Q: The target is a CinA C-terminal domain-containing protein from Pseudomonadota, possibly just one domain: MPAKRPLNQVELLLQCCRELGIKLRTAESCTAGAVAARLASVSGASDVLDRGWITYSNQAKTDELDVPEALLLAHGAVSETVVRAMAEGAAKQQKNTCCIAISGIAGPNGGTDDKPVGTVWMAVCFSDVKVLRSKKFLFQGSRDAIQIQAVDMAVNFLLEIIQT

The starting binder is a nanobody, numbered sequentially along its chain: QVQLVESGGGLVQAGGSLRLSCAASGSISGVIVTGWYRQAPGKERELVAAITADGVGTYADSVKGRFTISRDNAKNTVYLQMNSLKPEDTAVYYCNFVLTEVGGGRRILTQYWGKGTPVTVSS

Here is the predicted structure of the unmutated complex.
């Protein structure tokens, strides 16, 4: 009899969320909805994936996620303070809800010495356990490669938070 | 609870100067950034300047070189020095404090707004 294949990371994430009664939300800038699409590609995702925002502009971050304009001006969109504000704005203190926010520089343009191309900040807000964590990554390669790595790491970061 | 009170607005001739103050009343900690916004009649509110907790000021292009934001941590007060004023600077000016408050074991982002101080620049 053929062996049952192991779950990939998305399948495992969705299974964990389903077992725990957790809904997922995404707030995406540089990945432009690719995290939500990755989650939705797995059958049964509708049990877990609640909603997502694509806040590609700074105005969208303010309008949709209540990110203060002063934070955007002072720290820039690709920063710990802004990505944490995005995650909190997306979570809206909703029970049983975990949100990941992503802001970064996919390139090929837009990098600086302090924030080179490939710089990506992520934050996860999990309202039930009152968790707000953030991580900075520096991904390599083309725009597409950076976006793919960011999507992969977003799934891993969510899984890390949900399993602990 | 925090209340913000702006002062220093008024009527001034073009080319003149004003200094706005915004004082926070009550217990305040965890300030990340403070900012000045303005709203002219019939227009949407716009950010003018922001200053980080470490004292780094950043400005909208329309006011760079003319306006200076500063803060006095001991008084929980932020200032906007407005020089070389133009008629297009006429607006109600609002201060904004963005801070992190600890609630239930996590940090929560909270904003406070002043009620505004009018500035009129006559030609």
């Amino acid at each position: 009899m053929p062996a049952k294949r192991p779950l990939n990371q998305v399948e495992l994430l969705l299974q964990c969320c389903r077992e725990l009664g957790i809904k997922l939300r995404t707030a995406e800038s540089c990945t432009a909805g690719a995290v939500a699409a990755r989650l939705a590609s797995v059958s049964g995702a509708s049990d877990v994936l609640d909603r997502g925002w694509i806040t590609y502009s700074n105005q969208a971050k303010t309008d949709e996620l209540d990110v203060p304009e002063a934070l955007l001006l002072a720290h820039g969109a690709v920063s710990e303070t802004v990505v944490r504000a995005m995650a909190e704005g997306a979570a809206k203190q909703q029970k049983n809800t975990c949100c990941i926010a992503i802001s970064g520089i996919a390139g090929p343009n837009g990098g600086t010495d302090d924030k080179p191309v490939g710089t990506v900040w992520m934050a996860v807000c999990f309202s039930d356990v009152k968790v707000l964590r953030s991580k900075k990554f520096l991904f390599q390669g083309s725009r597409d490669a950076i976006q793919i790595q960011a999507v992969d790491m977003a799934v891993n970061f969510l899984l890390e938070i949900i399993q602990t | 609870q925090v209340q913000l009170v702006e002062s220093g607005g008024g009527l001034v001739q073009a080319g003149g100067s004003l200094r706005l103050s915004c004082a926070a009343s009550g217990s305040i900690s965890g300030v990340i950034v403070t900012g000045w916004y303005r709203q002219a009649p019939g227009k949407e509110r716009e950010l003018v300047a922001a200053i980080t907790a470490d004292g780094v000021g950043t400005y909208a292009d329309s006011v760079k070189g003319r306006f200076t934001i500063s803060r006095d941590n001991a008084k929980n007060t932020v200032y906007l020095q407005m020089n070389s004023l133009k008629p297009e600077d006429t607006a109600v000016y609002y201060c904004n404090f963005v801070l992190t408050e600890v609630g239930g074991g996590r940090r929560i982002l909270t904003q406070y707004w002043g009620k505004g101080t009018p500035v009129t620049v006559s030609s």

Where do they meet?

A: Mainly on the target's helical stretch from E69 to H75, the preceding P68, and a helix bearing R84, A85 and E88. Loop residues Q93, S127, D128 and K130 lie nearby. All structures and outcomes here come from computation, not measurement. Each step is compared with the reference, the best design so far.

Q: Step one changes the binder's CDR3: G to H at position 104, I to Y at 108 and L to R at 109. G104 grazes the target's K130, I108 grazes E88 and Q93, and L109 packs against P68 and hydrogen-bonds to E88 through its backbone. How is recognition affected?

A: Predicted recognition suffers, and no reliable pose emerges. Losing the leucine's packing may matter, but three simultaneous replacements obscure the cause.

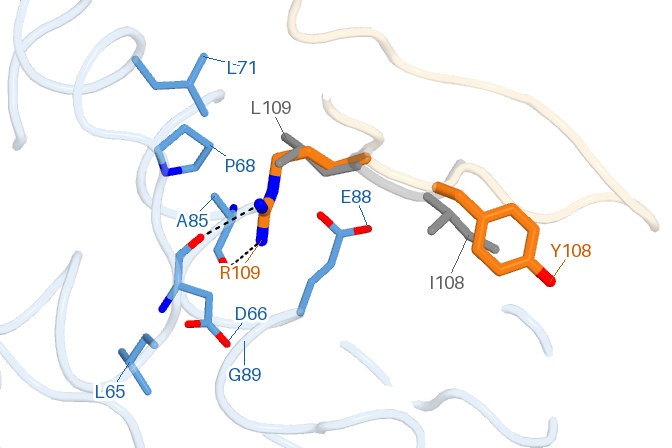
Replacements at 108 (I to Y) and 109 (L to R) near P68 and E88, with old side chains gray, new ones orange and target residues blue. In every panel, a dashed line is a polar contact in that particular model; some don't hold up in repeat predictions, and the text doesn't count them.

Q: Next is V to F at position 33 in CDR1, where valine rests on the target's A70 and L71. Where does this variant stand?

A: About level with the reference in predicted binding, so it is not kept. The pose differs, however, with F33 against the target's Q15, C16 and E19. The tie therefore doesn't show that the original site accepts a ring.

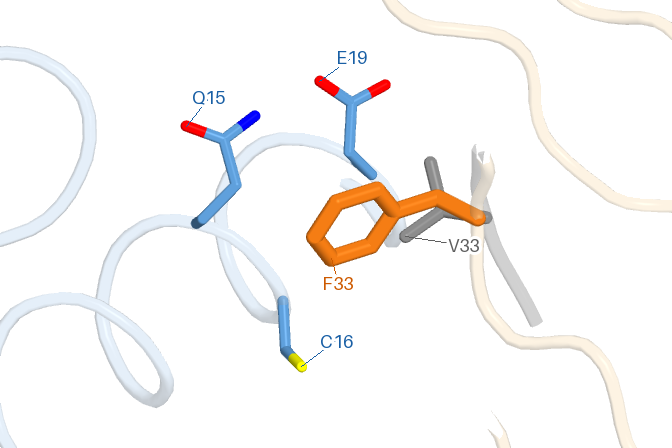
V to F at position 33 beside Q15, C16 and E19, with the old binder overlaid on the new pose.

Q: Take I to F at position 32 in CDR1 and T to L at 58 in CDR2. The old residues contact the target's L71 and L73, respectively. Is binding unchanged?

A: No, predicted binding falls sharply, with no dependable pose. Either larger side chain could crowd the helix.

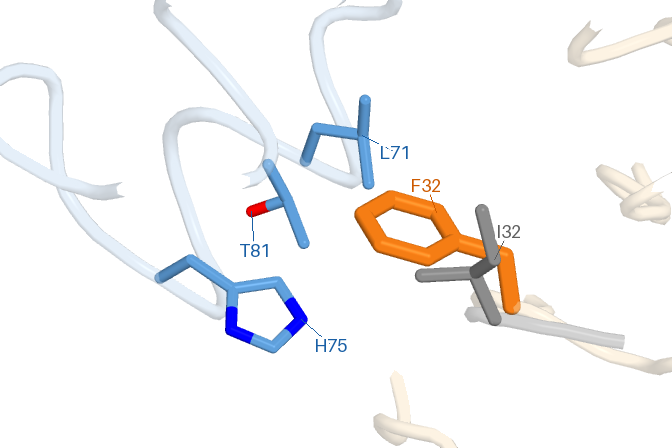
I to F at position 32, overlaid on the earlier pose near L71, H75 and T81.

Q: What does L to R at position 109 do to affinity on its own, given leucine's contacts with the target's P68 and E88?

A: It lowers predicted affinity and leaves the pose uncertain. A charged side chain probably suits the nonpolar proline surface poorly, even with acidic E88 close by.

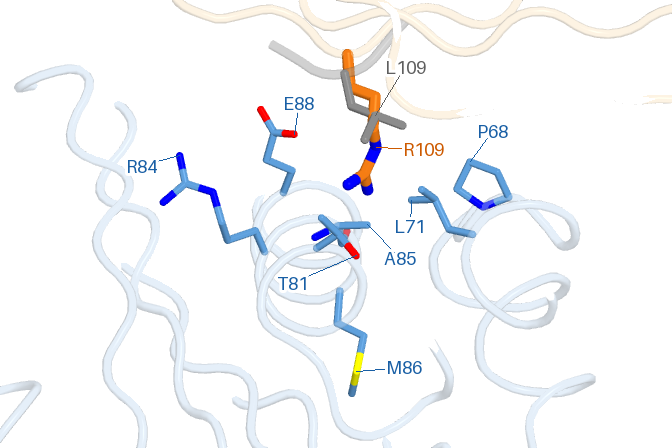
L to R at position 109, overlaid on the earlier pose near P68, L71, A85 and E88.

Q: Would T to N at position 58 alone loosen the hold? Threonine lies against the target's L73.

A: No, the modelled hold tightens, and this becomes the reference. N58 touches both L73 and A74, and the binder's T52 also gains A74. Asparagine branches farther from the backbone than threonine, which may let CDR2 settle closer.

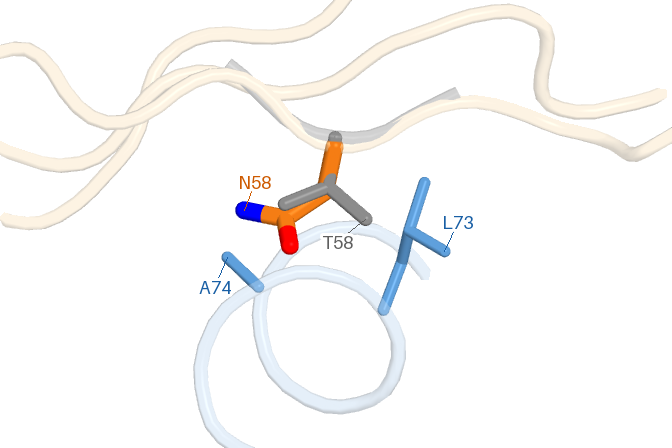
T to N at position 58, beside L73 and A74.

Q: How does recognition respond to N to K at position 58 with N to D at 96? N58 covers the target's L73 and A74, while N96, at the base of CDR3, brushes A70.

A: Predicted recognition suffers badly. K58 keeps only L73, and D96 still brushes A70. Either new charge might be costly beside these nonpolar residues.

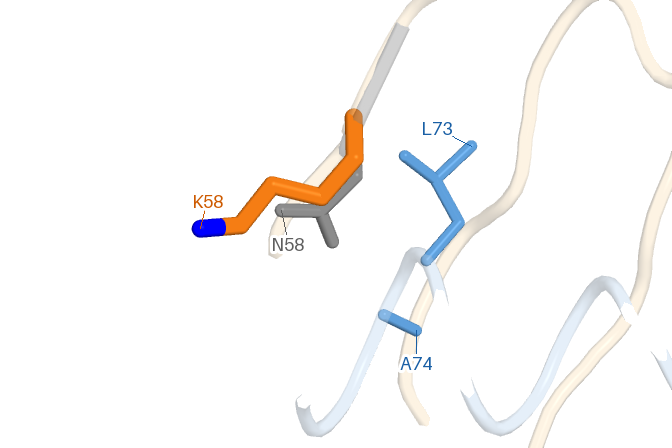
N to K at position 58, beside L73 and A74.

Q: Where do G to Q at position 104 and I to H at 108 leave the binder? G104 has no steady contact here, and I108 skims the target's E88.

A: Level with the reference in the prediction, so neither is kept. Q104 stays free, H108 skims E88 and Q93, and the binder's T52 loses A74. These peripheral positions seem fairly tolerant.

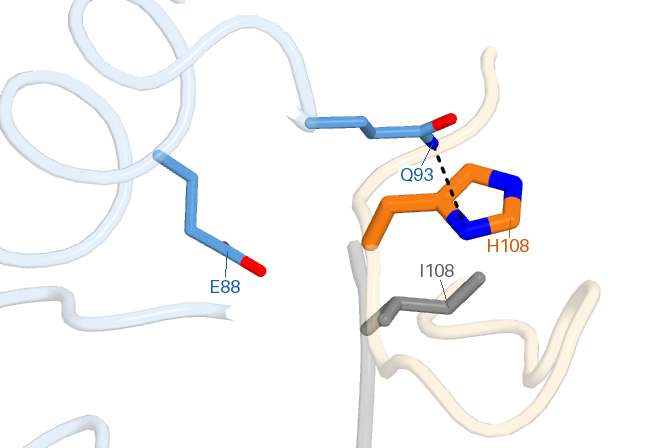
I to H at position 108, near E88 and Q93.

Q: Consider A to L at position 50 in CDR2 and N to M at 58. A50 sits on the target's A70 and L73, and N58 on L73 and A74. Does binding stay the same?

A: No, computed binding drops steeply, and no convincing pose remains. Two longer side chains probably overfill the space around L73, though their effects can't be separated.

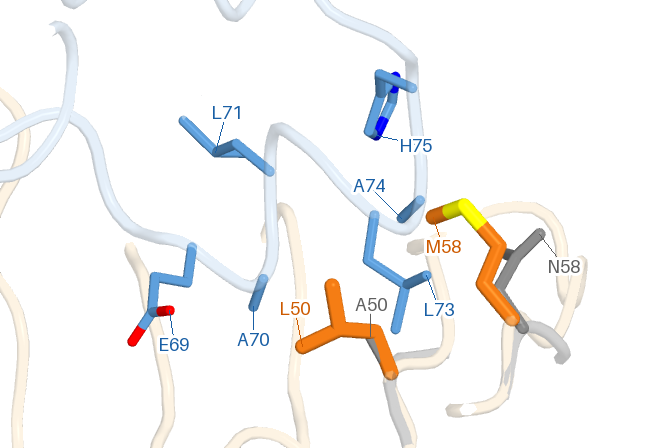
Replacements at 50 (A to L) and 58 (N to M), overlaid on the earlier pose along E69 to H75.

Q: What happens to affinity with just N to W at position 58, where asparagine meets the target's L73 and A74?

A: Predicted affinity is much lower, with no trustworthy pose. The large indole ring likely lacks room against the helix.

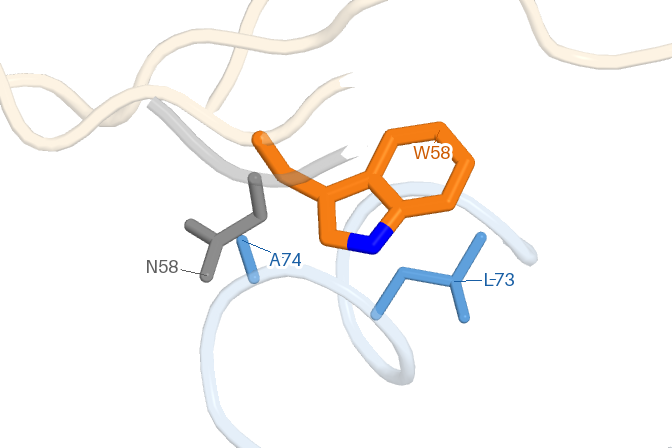
N to W at position 58, with L73 and A74.

Q: Would L to W at position 109 loosen the hold? In this reference, leucine contacts the target's P68, L71 and A85, and its backbone bonds to E88.

A: Yes, the predicted hold loosens. W109 keeps L71 and A85 but loses P68 and the hydrogen bond, while the binder's L47 loses A70. Leucine's shape seems to matter as well as its hydrophobicity.

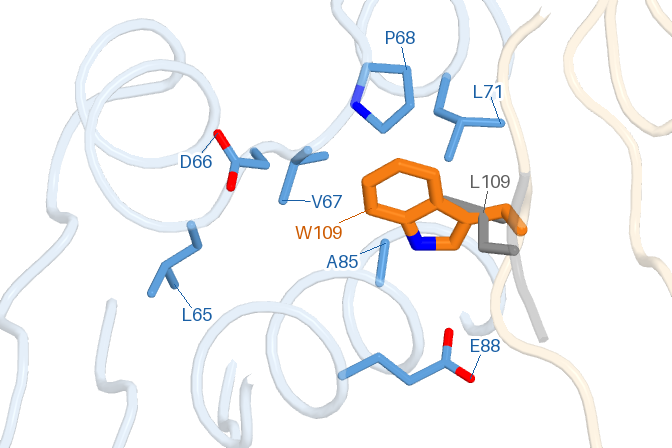
L to W at position 109, among P68, L71, A85 and E88.

Q: Now come G to F at position 105 and Q to H at 111, both in CDR3. G105 grazes the target's K130, and Q111 rests on P68. How does recognition fare?

A: It suffers in the model. F105 reaches S127 and D128, and H111 keeps P68. But the binder's framework Y37 loses its E69 packing and its hydrogen bond to the A70 backbone, and L109 loses its bond to E88. The new peripheral contacts apparently don't repay those losses.

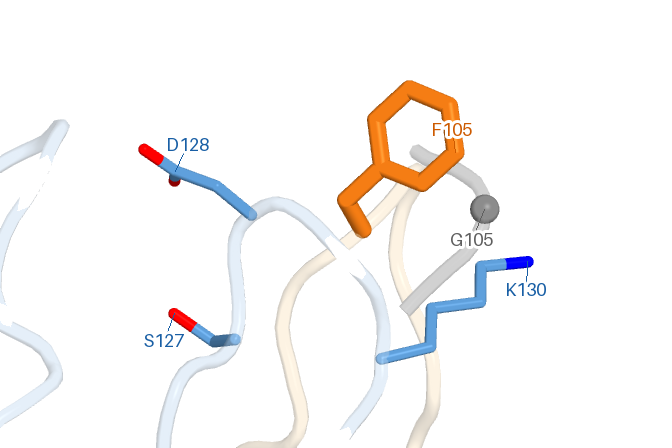
G to F at position 105 near S127, D128 and K130, with the old binder overlaid on the new pose.

Q: Where does the variant with A to V at position 50 and I to R at 108 stand? A50 touches the target's A70 and L73, and I108 only skims E88.

A: Ahead in predicted binding, so both carry forward. V50 adds A74 and R108 hydrogen-bonds to Q93, although the binder's L47 loses A70 and T52 loses A74. Either the added packing or the polar contact could be responsible.

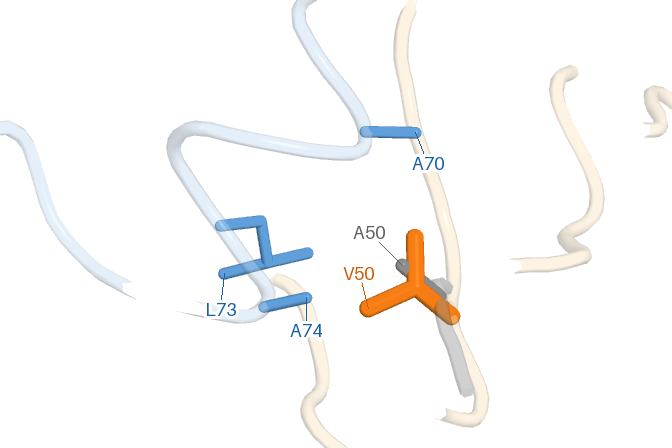
A to V at position 50, against A70, L73 and A74.

Q: The next step combines I to L at position 32, V to A at 50 and D to E at 54 in CDR2. I32 contacts the target's L71, V50 covers A70, L73 and A74, and D54 has no steady partner. Is binding unchanged?

A: No, predicted binding goes up, making this the reference. L32 keeps L71, A50 keeps A70 and L73, and E54 stays free. The binder's L47 regains A70, and T52 meets A74 and H75. Alanine may let its neighbours approach more closely, but no single replacement can be credited.

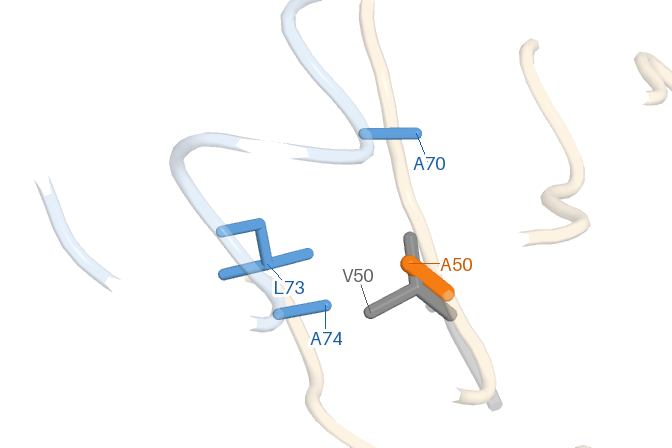
V to A at position 50, against A70, L73 and A74.

Q: What does R to N at position 108 do to affinity? Arginine now only brushes the target's E88 and Q93.

A: It lowers the expected affinity. N108 brushes just E88, and neighbouring L109 loses its backbone bond to that residue. Arginine's reach or positive charge may help position the loop beside the glutamate.

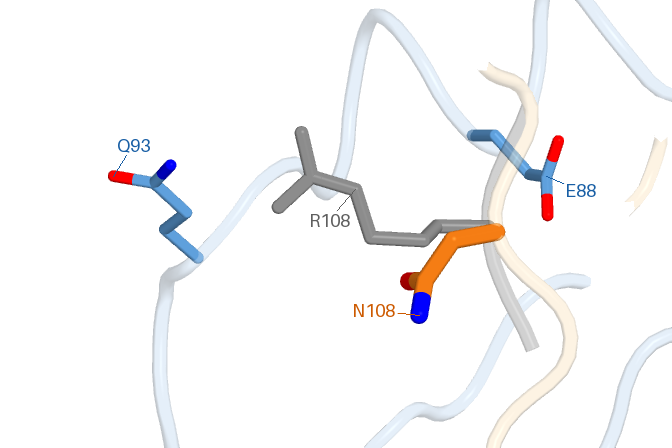
R to N at position 108, near E88 and Q93.

Q: Would L to F at position 32 with G to S at 105 loosen the hold? L32 leans on the target's L71, and G105 grazes K130.

A: Yes, the modelled hold loosens greatly. Neither new residue makes steady contact, and the binder's L109 loses P68. Both variants containing F32 fare poorly, suggesting an ill-fitting ring, though neither isolates it.

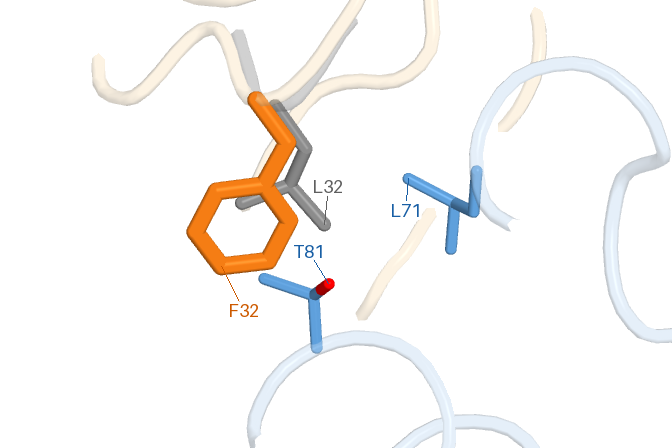
L to F at position 32, near L71 and T81.

Q: How does N to T at position 96 affect recognition, when asparagine only just reaches the target's A70?

A: Predicted recognition suffers. T96 has no steady contact, and the binder's Y37 trades its bond to the A70 backbone for one to E69. L109 loses its bond to E88, and Q111 leaves P68. N96 may support the arrangement of surrounding residues.

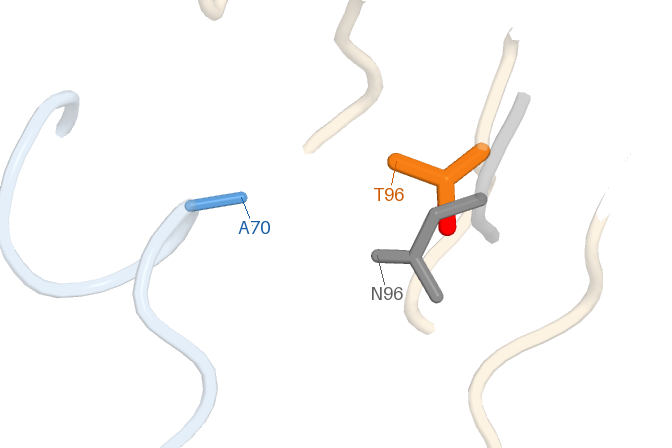
N to T at position 96, near A70.

Q: Take L to M at position 32, N to Q at 96 and V to I at 98 in CDR3. L32 contacts the target's L71, N96 grazes A70, and V98 sits on P68 and L71. Where does this stand?

A: Far behind the reference in predicted binding. M32 shifts to T81, Q96 grazes P68 and A70, and I98 keeps valine's partners. The binder's V33 gains A74, but L109 loses P68. Together, these conservative replacements may disturb a close fit.

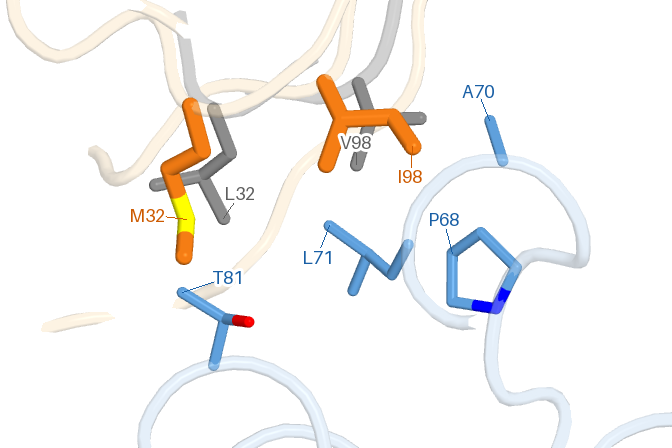
Replacements at 32 (L to M) and 98 (V to I), with P68, A70, L71 and T81.

Q: Does T to I at position 52 in CDR2 leave binding unchanged? Threonine lies against the target's A74 and H75.

A: No, predicted binding falls substantially. I52 retains only H75, and the binder's A50 loses L73. The extra bulk or the missing hydroxyl may unseat CDR2.

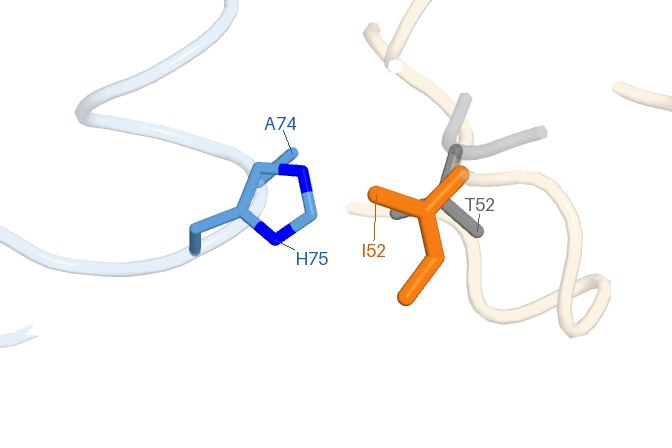
T to I at position 52, beside A74 and H75.

Q: Which design is best overall?

A: The one from step thirteen, with a confidently modelled interface and far better predicted binding than the start. It carries I to L at position 32, D to E at 54, T to N at 58 and I to R at 108: QVQLVESGGGLVQAGGSLRLSCAASGSISGVLVTGWYRQAPGKERELVAAITAEGVGNYADSVKGRFTISRDNAKNTVYLQMNSLKPEDTAVYYCNFVLTEVGGGRRRLTQYWGKGTPVTVSS

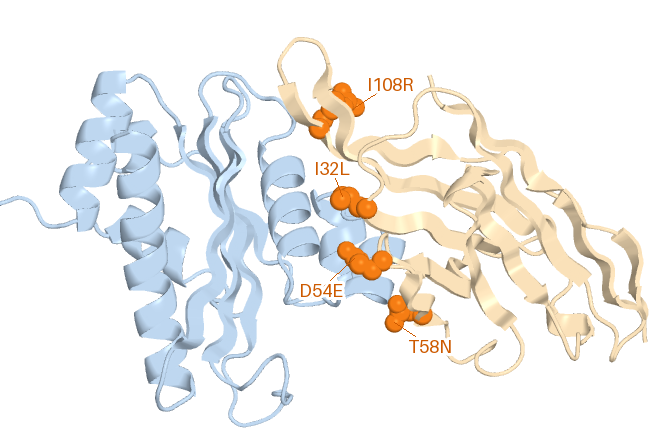
The final complex, target pale blue and binder pale orange, with side chains that differ from the start as orange spheres.

Q: What does this target want from a binder?

A: The predictions favor close, modestly sized packing along its P68 to H75 stretch. On the binder, aliphatic L32, V33, V98 and L109 cover L71 and its neighbours, with Q111 on P68. L47 and small A50 meet A70 and L73, while compact, polar T52 and N58 flank A74.

The favored design also keeps two hydrogen bonds, from Y37 to the target's A70 backbone and from the L109 backbone to E88, with N96 as likely support. At the edge, arginine is preferred to asparagine at 108, and R106 forms a salt bridge with the target's D128.

The predictions argue against tryptophan at 58 or 109, arginine at 109, isoleucine at 52 and threonine at 96. Phenylalanine at 32 and long side chains at 50 or 58 also look unfavorable, though that evidence comes from combined replacements.